Mutating a nanobody against the damage-inducible protein CinA

The target is CinA from Alphaproteobacteria, possibly a single domain of it: MYPDDIMALATNVLKKARDGKHLIAVAESCTGGLVSGALTAIDGSSAVFDCGFTTYSYKAKSSLLGVPQGMLVEHGAVSEQVALLMAEGALSASNADIAVAITGIAGPGGGTDEKPVGLVCFAVARIGFKTKTKECLFENTGRDSIRMESVKQALSMLESSL

The starting binder is a nanobody (VHH): EVQLQASGGGLVQPGGSLRLSCAASGITRPLYGMSWYRQAPGKQREVVATITVTLRTEYQDSVEGRFTISRDMAKNTVYLQMNSLKPEDTAVYFCNARLIRPGILEYWGQGTQVTVSS

Structure prediction before any mutation:
Amino acid sequence: MYPDDIMALATNVLKKARDGKHLIAVAESCTGGLVSGALTAIDGSSAVFDCGFTTYSYKAKSSLLGVPQGMLVEHGAVSEQVALLMAEGALSASNADIAVAITGIAGPGGGTDEKPVGLVCFAVARIGFKTKTKECLFENTGRDSIRMESVKQALSMLESSL
Amino acid sequence: EVQLQASGGGLVQPGGSLRLSCAASGITRPLYGMSWYRQAPGKQREVVATITVTLRTEYQDSVEGRFTISRDMAKNTVYLQMNSLKPEDTAVYFCNARLIRPGILEYWGQGTQVTVSS
């Protein structure tokens, strides 16, 4: 069950996608399918939601979304560069015309001084438009909190791009 | 049923400019990357520039800074603006469309001749 503000965002995303006759794909890492879950929790989502990819490992990002291994090594999986490639890979691997990607460090482990817990990168790719990226550093108030803030941010970016 | 119509070639002096166009027909959705290739006499066909469905571009080193690829998604047309042309740019230029879905389909236009001669 999602907070009311996330459900409102998801509802508006689906309405905009329906009105514009768009199909949505999602590429998730740290959110584990929560963005896809928020979208599919709304009745009628099958008209506009194409698919979701939950690509946790480097190998999955590479084999399923076509993210080059060199980019993963150079920038790390939590980077705007990899988020961009995940979103564009989701467009290639699906029937969608808009895709959002999320990759980040939800914790409690996995952070470094340079990439701390709470660092999450996003991208929205839309056919015919330049892919937009964003980096957020969420307050480390827990794994669940960081994941939910990431869901909210991803839905906001989808809403703005529709 | 997809067809690519390339145009805009011609004879030009060194330092001159040309703009190539490639219109695609038979396409209902713009789900393909577009490229320009060229083939000089006695040489292999080589990629010159590529543009994706999200408007990312890549260029061959020898043309970067002189050539600009762009596309009009509404017209299903790709362009190659060629500036500061050199004799070594003389070639037949071909446009190419490649679908981004599984079961890759590739389409080629007929070439258009570019000749750079003093």

Residues are numbered sequentially along each chain, with no antibody numbering scheme. The site on the target includes a helical stretch bearing L84, E88, L91, S92 and A93, the loop S94 to A96 that follows it, and a strand running through A125 into a loop at I127 and G128. All structures and outcomes here are computational predictions, presumably reasonable guesses but not measured results.

At the start, the binder's L31 (CDR1) and V53 (CDR2) lie against target I127. V53 also forms a backbone hydrogen bond with target G128, which binder L55 and framework M73 touch. Binder T54 and R56 engage target E88, while R101 (CDR3) reaches target S94 and N95. Each variant is made from, and compared with, the best design so far, called the template.

The first variant combines T54L and R56Y in CDR2. Our calculations indicate that the pair strongly disfavors complex formation. In the template, T54 hydrogen bonds to target E88 and R56 forms a salt bridge with it. Leucine cannot donate that bond and tyrosine has no positive charge, so the carboxylate probably loses its support. The variant cannot be placed reliably on the target, and both mutations are dropped.

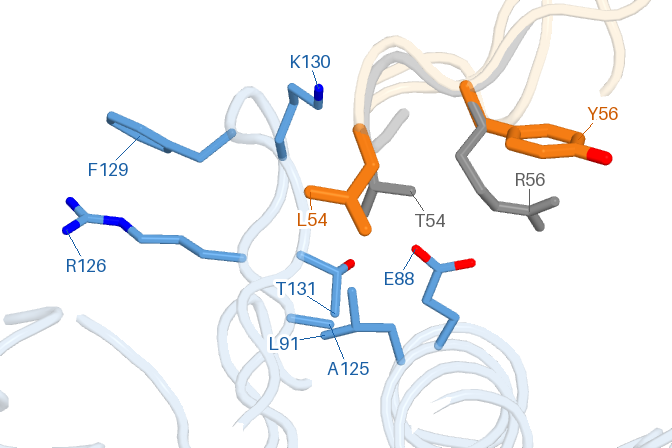
T54L and R56Y laid onto the template's pose near target E88, L91 and T131, with old side chains gray, new ones orange and target residues blue. Only one of the repeated predictions is pictured each time, with dashes for its possible hydrogen bonds; the text counts only contacts that most of the models share.

Next comes P102L in CDR3, and my guess from the modelling is that it leaves binding about unchanged. Neither proline nor leucine makes lasting contact with the target, so the extra hydrocarbon has nothing there to cover. The template keeps its proline.

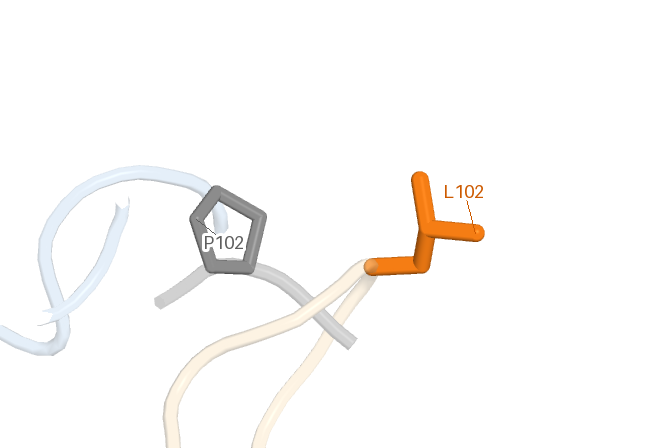
P102L, with the old binder laid onto the new pose and no target residue near enough to draw.

Now, when it comes to L31A in CDR1 with I100R in CDR3, predicted binding gets better. Alanine gives up the contact with target I127. However, where I100 only grazed target S92, arginine hydrogen bonds to target N95 and the backbone of S94, as suits a long donor beside a polar loop. Binder Y32 settles against target S92, and R101 trades its bond to S94 for a backbone bond with S92. The mutations cannot be credited separately, and both enter the template.

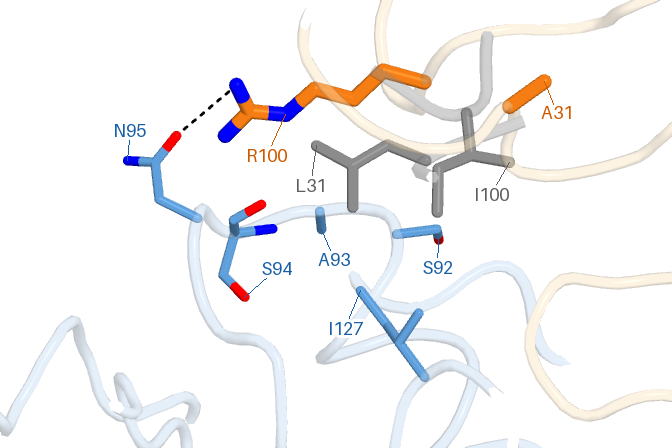
I100R and L31A with target S92, S94, N95 and I127.

According to the prediction, the Y32F variant binds about as well as the template. Either CDR1 ring rests against target S92, which binder R100 now touches too. The tyrosine hydroxyl appears dispensable, but removing it brings no clear gain, so Y32 stays.

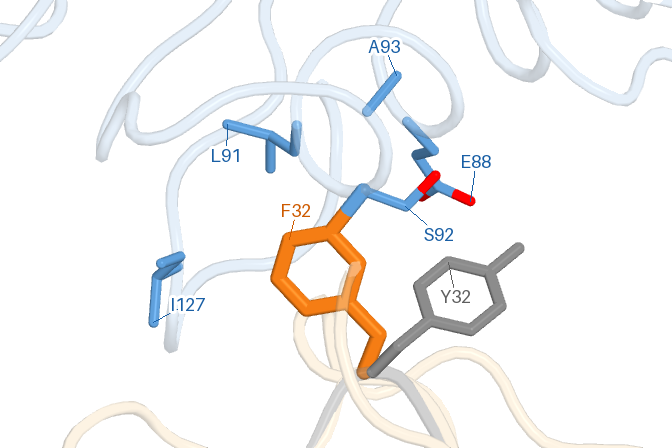
Y32F with target E88, L91 and S92.

Our calculations indicate that P30T, in CDR1, disfavors complex formation. Proline brushes target I127, whereas threonine makes no steady contact. So light a touch hardly explains the loss, and proline's rigid backbone may be helping to shape the loop. P30 is retained.

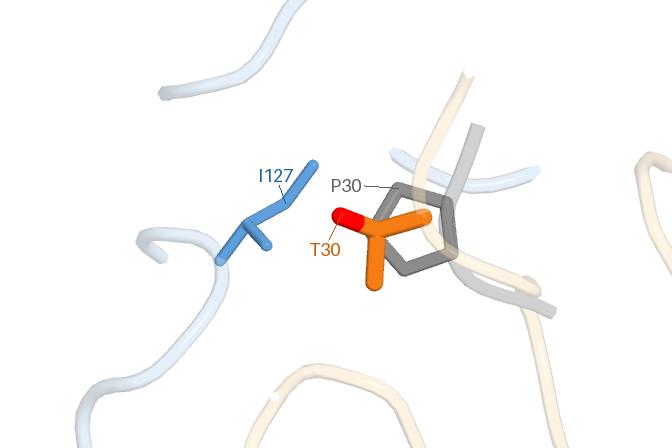
P30T with target I127.

For R29V, P30L, T54V and R101Y together, my model-based guess is that binding weakens greatly. In the template, R29 donates hydrogen bonds to the backbone of target N95 and A96, P30 grazes I127, T54 bonds to E88, and R101 lies against S92. The valines remove donors from both CDR1 and CDR2, a plausible cause, but the variant has no dependable placement and no single mutation can be blamed. All are discarded.

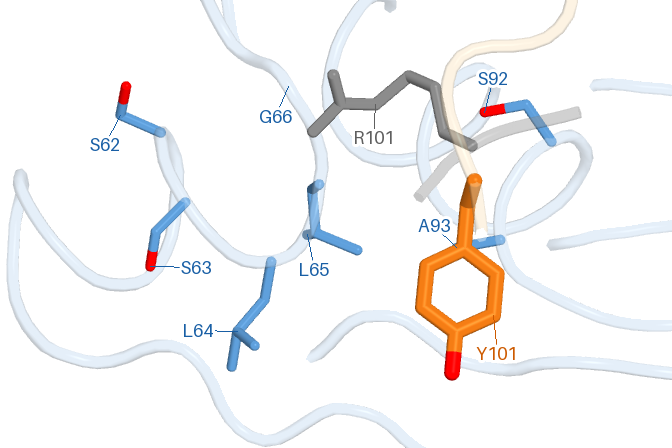
R101Y laid onto the template's pose near target L65, S92 and A93.

When it comes to R100T with R101Q, predicted binding gets worse. R100 had bonded to target S94 and N95, and R101 to the backbone of S92. Both replacements merely skim S92. They are polar but shorter and uncharged, which suggests that polarity alone is not enough for this part of CDR3. The arginines stay.

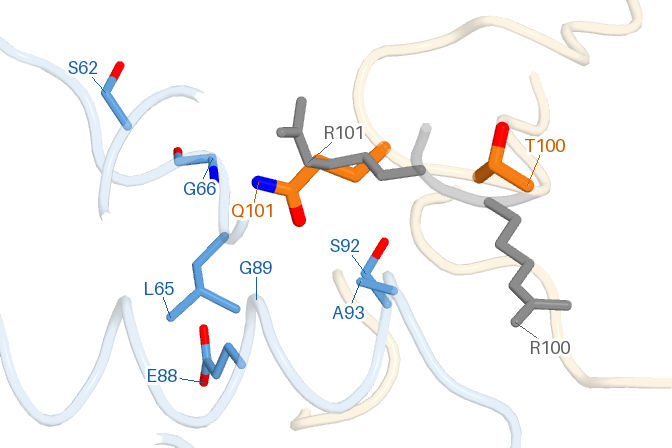
R100T and R101Q with target E88, S92 and A93.

According to the prediction, the T52F variant binds much as the template does. This CDR2 position makes no stable contact with either side chain. A large ring apparently finds room but no partner on the target, and it is not adopted.

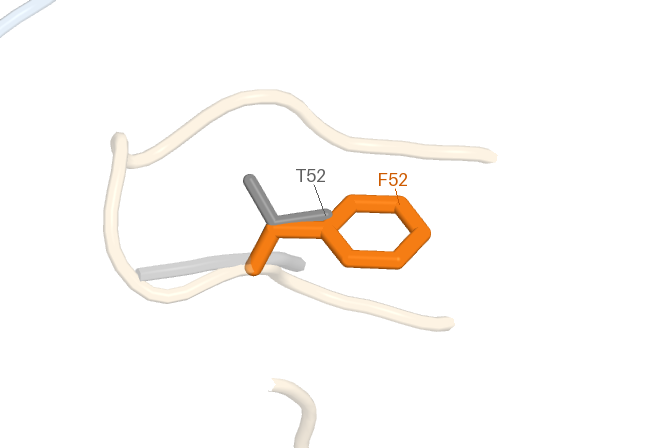
T52F, with no target residue near enough to draw.

Our calculations indicate that Y32N, T52L, V53I and E58D together strongly disfavor complex formation. The model finds no convincing arrangement for this variant. In the template, T52 and E58 have no steady target contact, while Y32 covers target S92 and V53 meets I127 and G128. Losing the ring or reshaping the side chain at 53 could be responsible, but the effects cannot be separated. The template is unchanged.

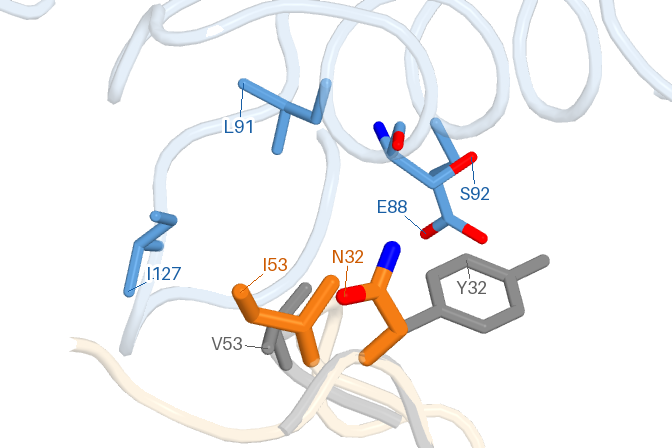
V53I and Y32N laid onto the template's pose near target L91, S92 and I127.

My guess from the computed complex is that R29L weakens binding. Arginine lies along target N95 and bonds to the backbone of N95 and A96. Leucine has no side-chain donor and loses touch with the target, and binder Y32 comes away from S92 as well. R29 thus seems to anchor its part of CDR1, and it is kept.

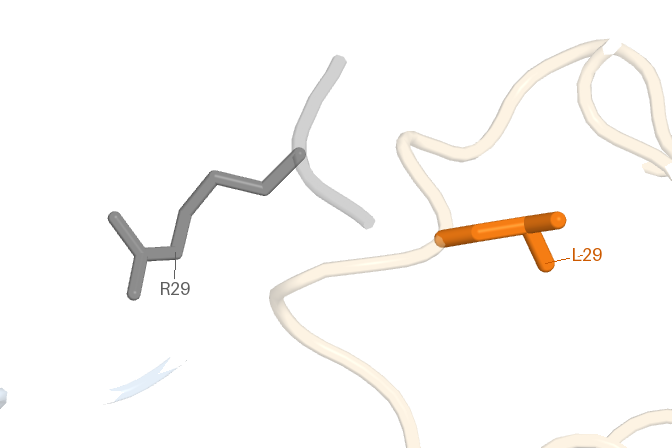
R29L, with the old binder laid onto the new pose and no target residue near enough to draw.

With P30L and R56K together, predicted binding gets much worse. Yet leucine still brushes target I127, and lysine preserves the salt bridge with target E88. Elsewhere, binder R101 loses its backbone bond with target S92. These contacts do not readily explain so large a drop, though proline's stiffness or arginine's broader bonding geometry may matter. Neither mutation is kept.

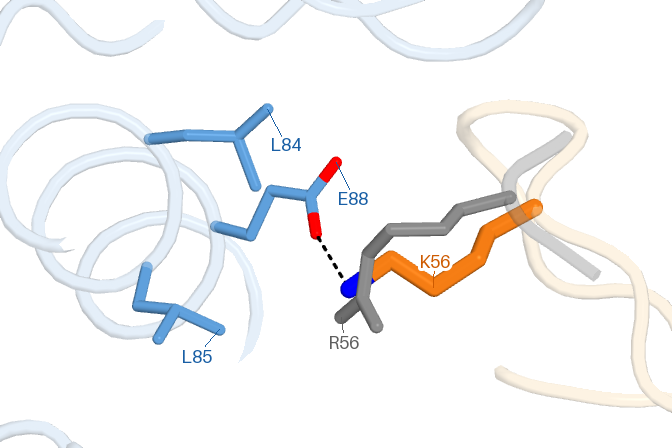
R56K with target L84, L85 and E88.

According to the prediction, the T54M variant binds less well than the template. Methionine still touches target E88 and extends to L91, but it gives up threonine's hydrogen bond to E88. The added nonpolar contact apparently cannot repay the loss of a donor beside a charged group. T54 remains.

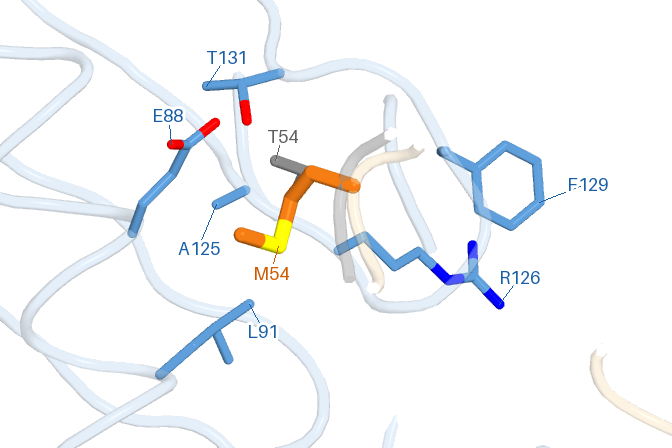
T54M with target E88, L91 and A125.

Our calculations indicate that Y32F, T52G, V53L and P102L together favor complex formation. Leucine at 53 keeps the contact with target I127 and the backbone bond with G128, and also reaches target L91, joining two hydrophobic side chains. F32 stays on target S92, while G52 and L102 make no steady contact.

Around them, binder R29 gains a bond to the backbone of target S94, and T54 meets A125. R100 now bonds to the backbone of S92, while R101 loses its bond there. Since Y32F and P102L were each neutral alone, the CDR2 mutations are the likelier contributors. All four enter the template.

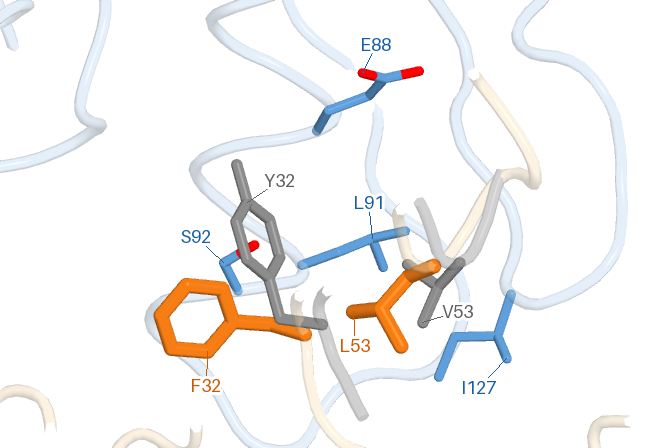
V53L and Y32F with target L91, S92 and I127.

My guess from the prediction is that the reversion L53V weakens binding. Valine retains target I127 and G128 but no longer reaches L91, and binder R29 loses its bonds to the backbone of target L91 and S94. This isolates a contribution from leucine, whose extra length seems to help seat CDR1 as well. L53 stays.

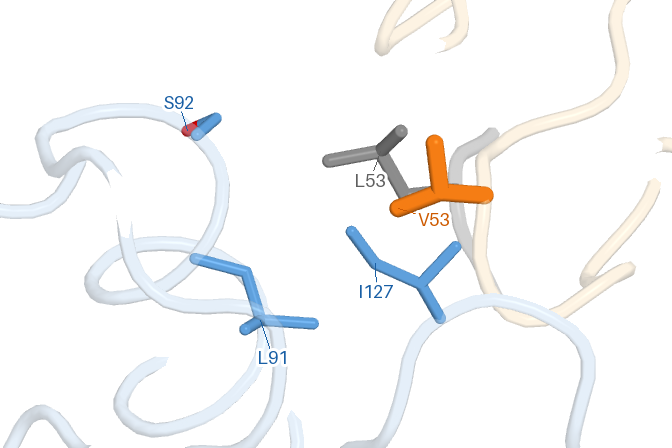
L53V with target L91, S92 and I127.

Now, when it comes to G33E in CDR1, predicted binding gets better. Neither residue makes steady contact with the target, so the contacts do not explain the gain. Replacing glycine might stiffen the loop, but that is speculation. E33 joins the template.

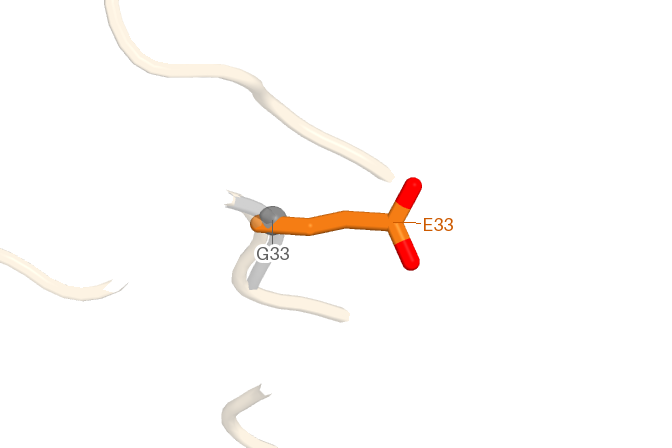
G33E, with no target residue near enough to draw.

According to the prediction, the variant carrying L53V and L105R binds far worse than the template. Valine again falls short of target L91, and position 105 in CDR3 stays clear of the target. Binder R101 gains a bond to target N95, but F32, T54 and R56 lose their contacts with target S92, A125 and L84, respectively. The interface appears to loosen broadly, and the pair is rejected.

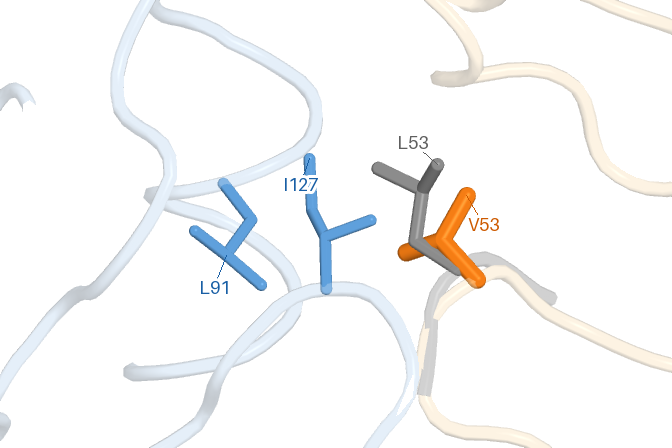
L53V with target L91 and I127.

Our calculations indicate that L105R alone is roughly neutral toward complex formation. Neither side chain engages the target. This points to L53V as the main liability in the preceding pair, although the mutations may aggravate each other. The template keeps L105.

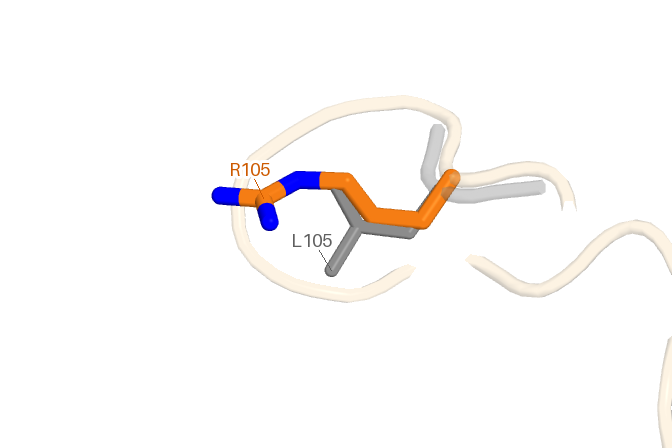
L105R, with no target residue near enough to draw.

For R29K, F32I, T54L and R100H together, my guess from the modelling is that binding weakens sharply. In the template, R29 bonds to the backbone of target L91 and S94 to A96, F32 covers S92, T54 bonds to E88, and R100 grips S92 and A93. Lysine and histidine cannot reproduce arginine's array of donors, isoleucine lacks a ring, and leucine lacks a hydroxyl. Any of these may contribute, and with no trustworthy placement the new contacts are unknown. None is carried forward.

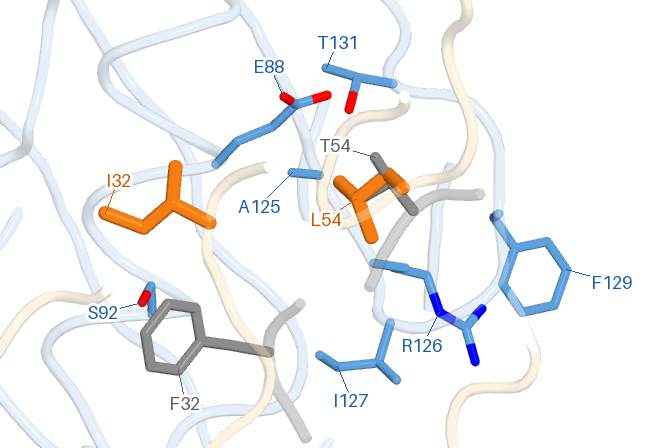
T54L and F32I with target E88, S92, A125 and I127.

The best design overall carries L31A, Y32F, G33E, T52G, V53L, I100R and P102L. It is predicted to bind far better than the starting nanobody, with a confidently modelled interface.

Its sequence is: EVQLQASGGGLVQPGGSLRLSCAASGITRPAFEMSWYRQAPGKQREVVATIGLTLRTEYQDSVEGRFTISRDMAKNTVYLQMNSLKPEDTAVYFCNARLRRLGILEYWGQGTQVTVSS

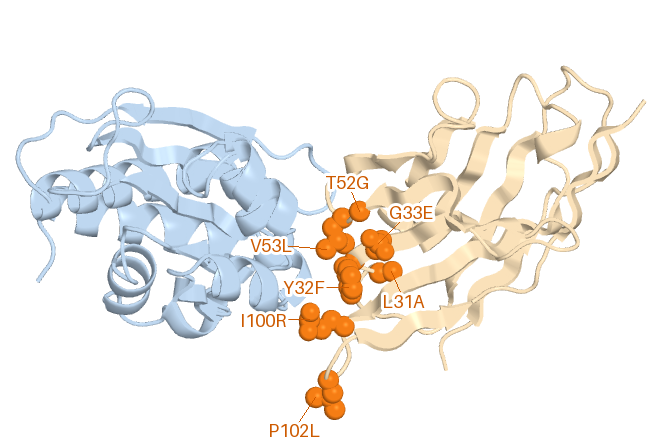
The final complex, with the target pale blue, the binder pale orange and side chains that differ from the start as orange spheres.

Against this target, the predictions favor hydrogen bond donors around the end of the helix. Arginine at binder position 29 engages the backbone of target L91, S94, N95 and A96, and arginine at 100 meets S92 and A93. An aromatic ring at 32, phenylalanine or tyrosine, lies against S92. In CDR2, they favor leucine at 53 to span target L91 and I127, with its backbone bonded to G128 and binder L55 alongside. Target E88 is best served by threonine at 54 and arginine at 56.

The predictions also favor proline at 30 and glutamate at 33, for reasons the contacts leave unclear, while the single mutations tried at 52, 102 and 105 make little difference. They argue against shortening L53 to valine, replacing R100 and R101 together with shorter polar residues, and exchanging the donors at 29 or 54 for hydrophobic side chains, even when the replacement touches more of the target.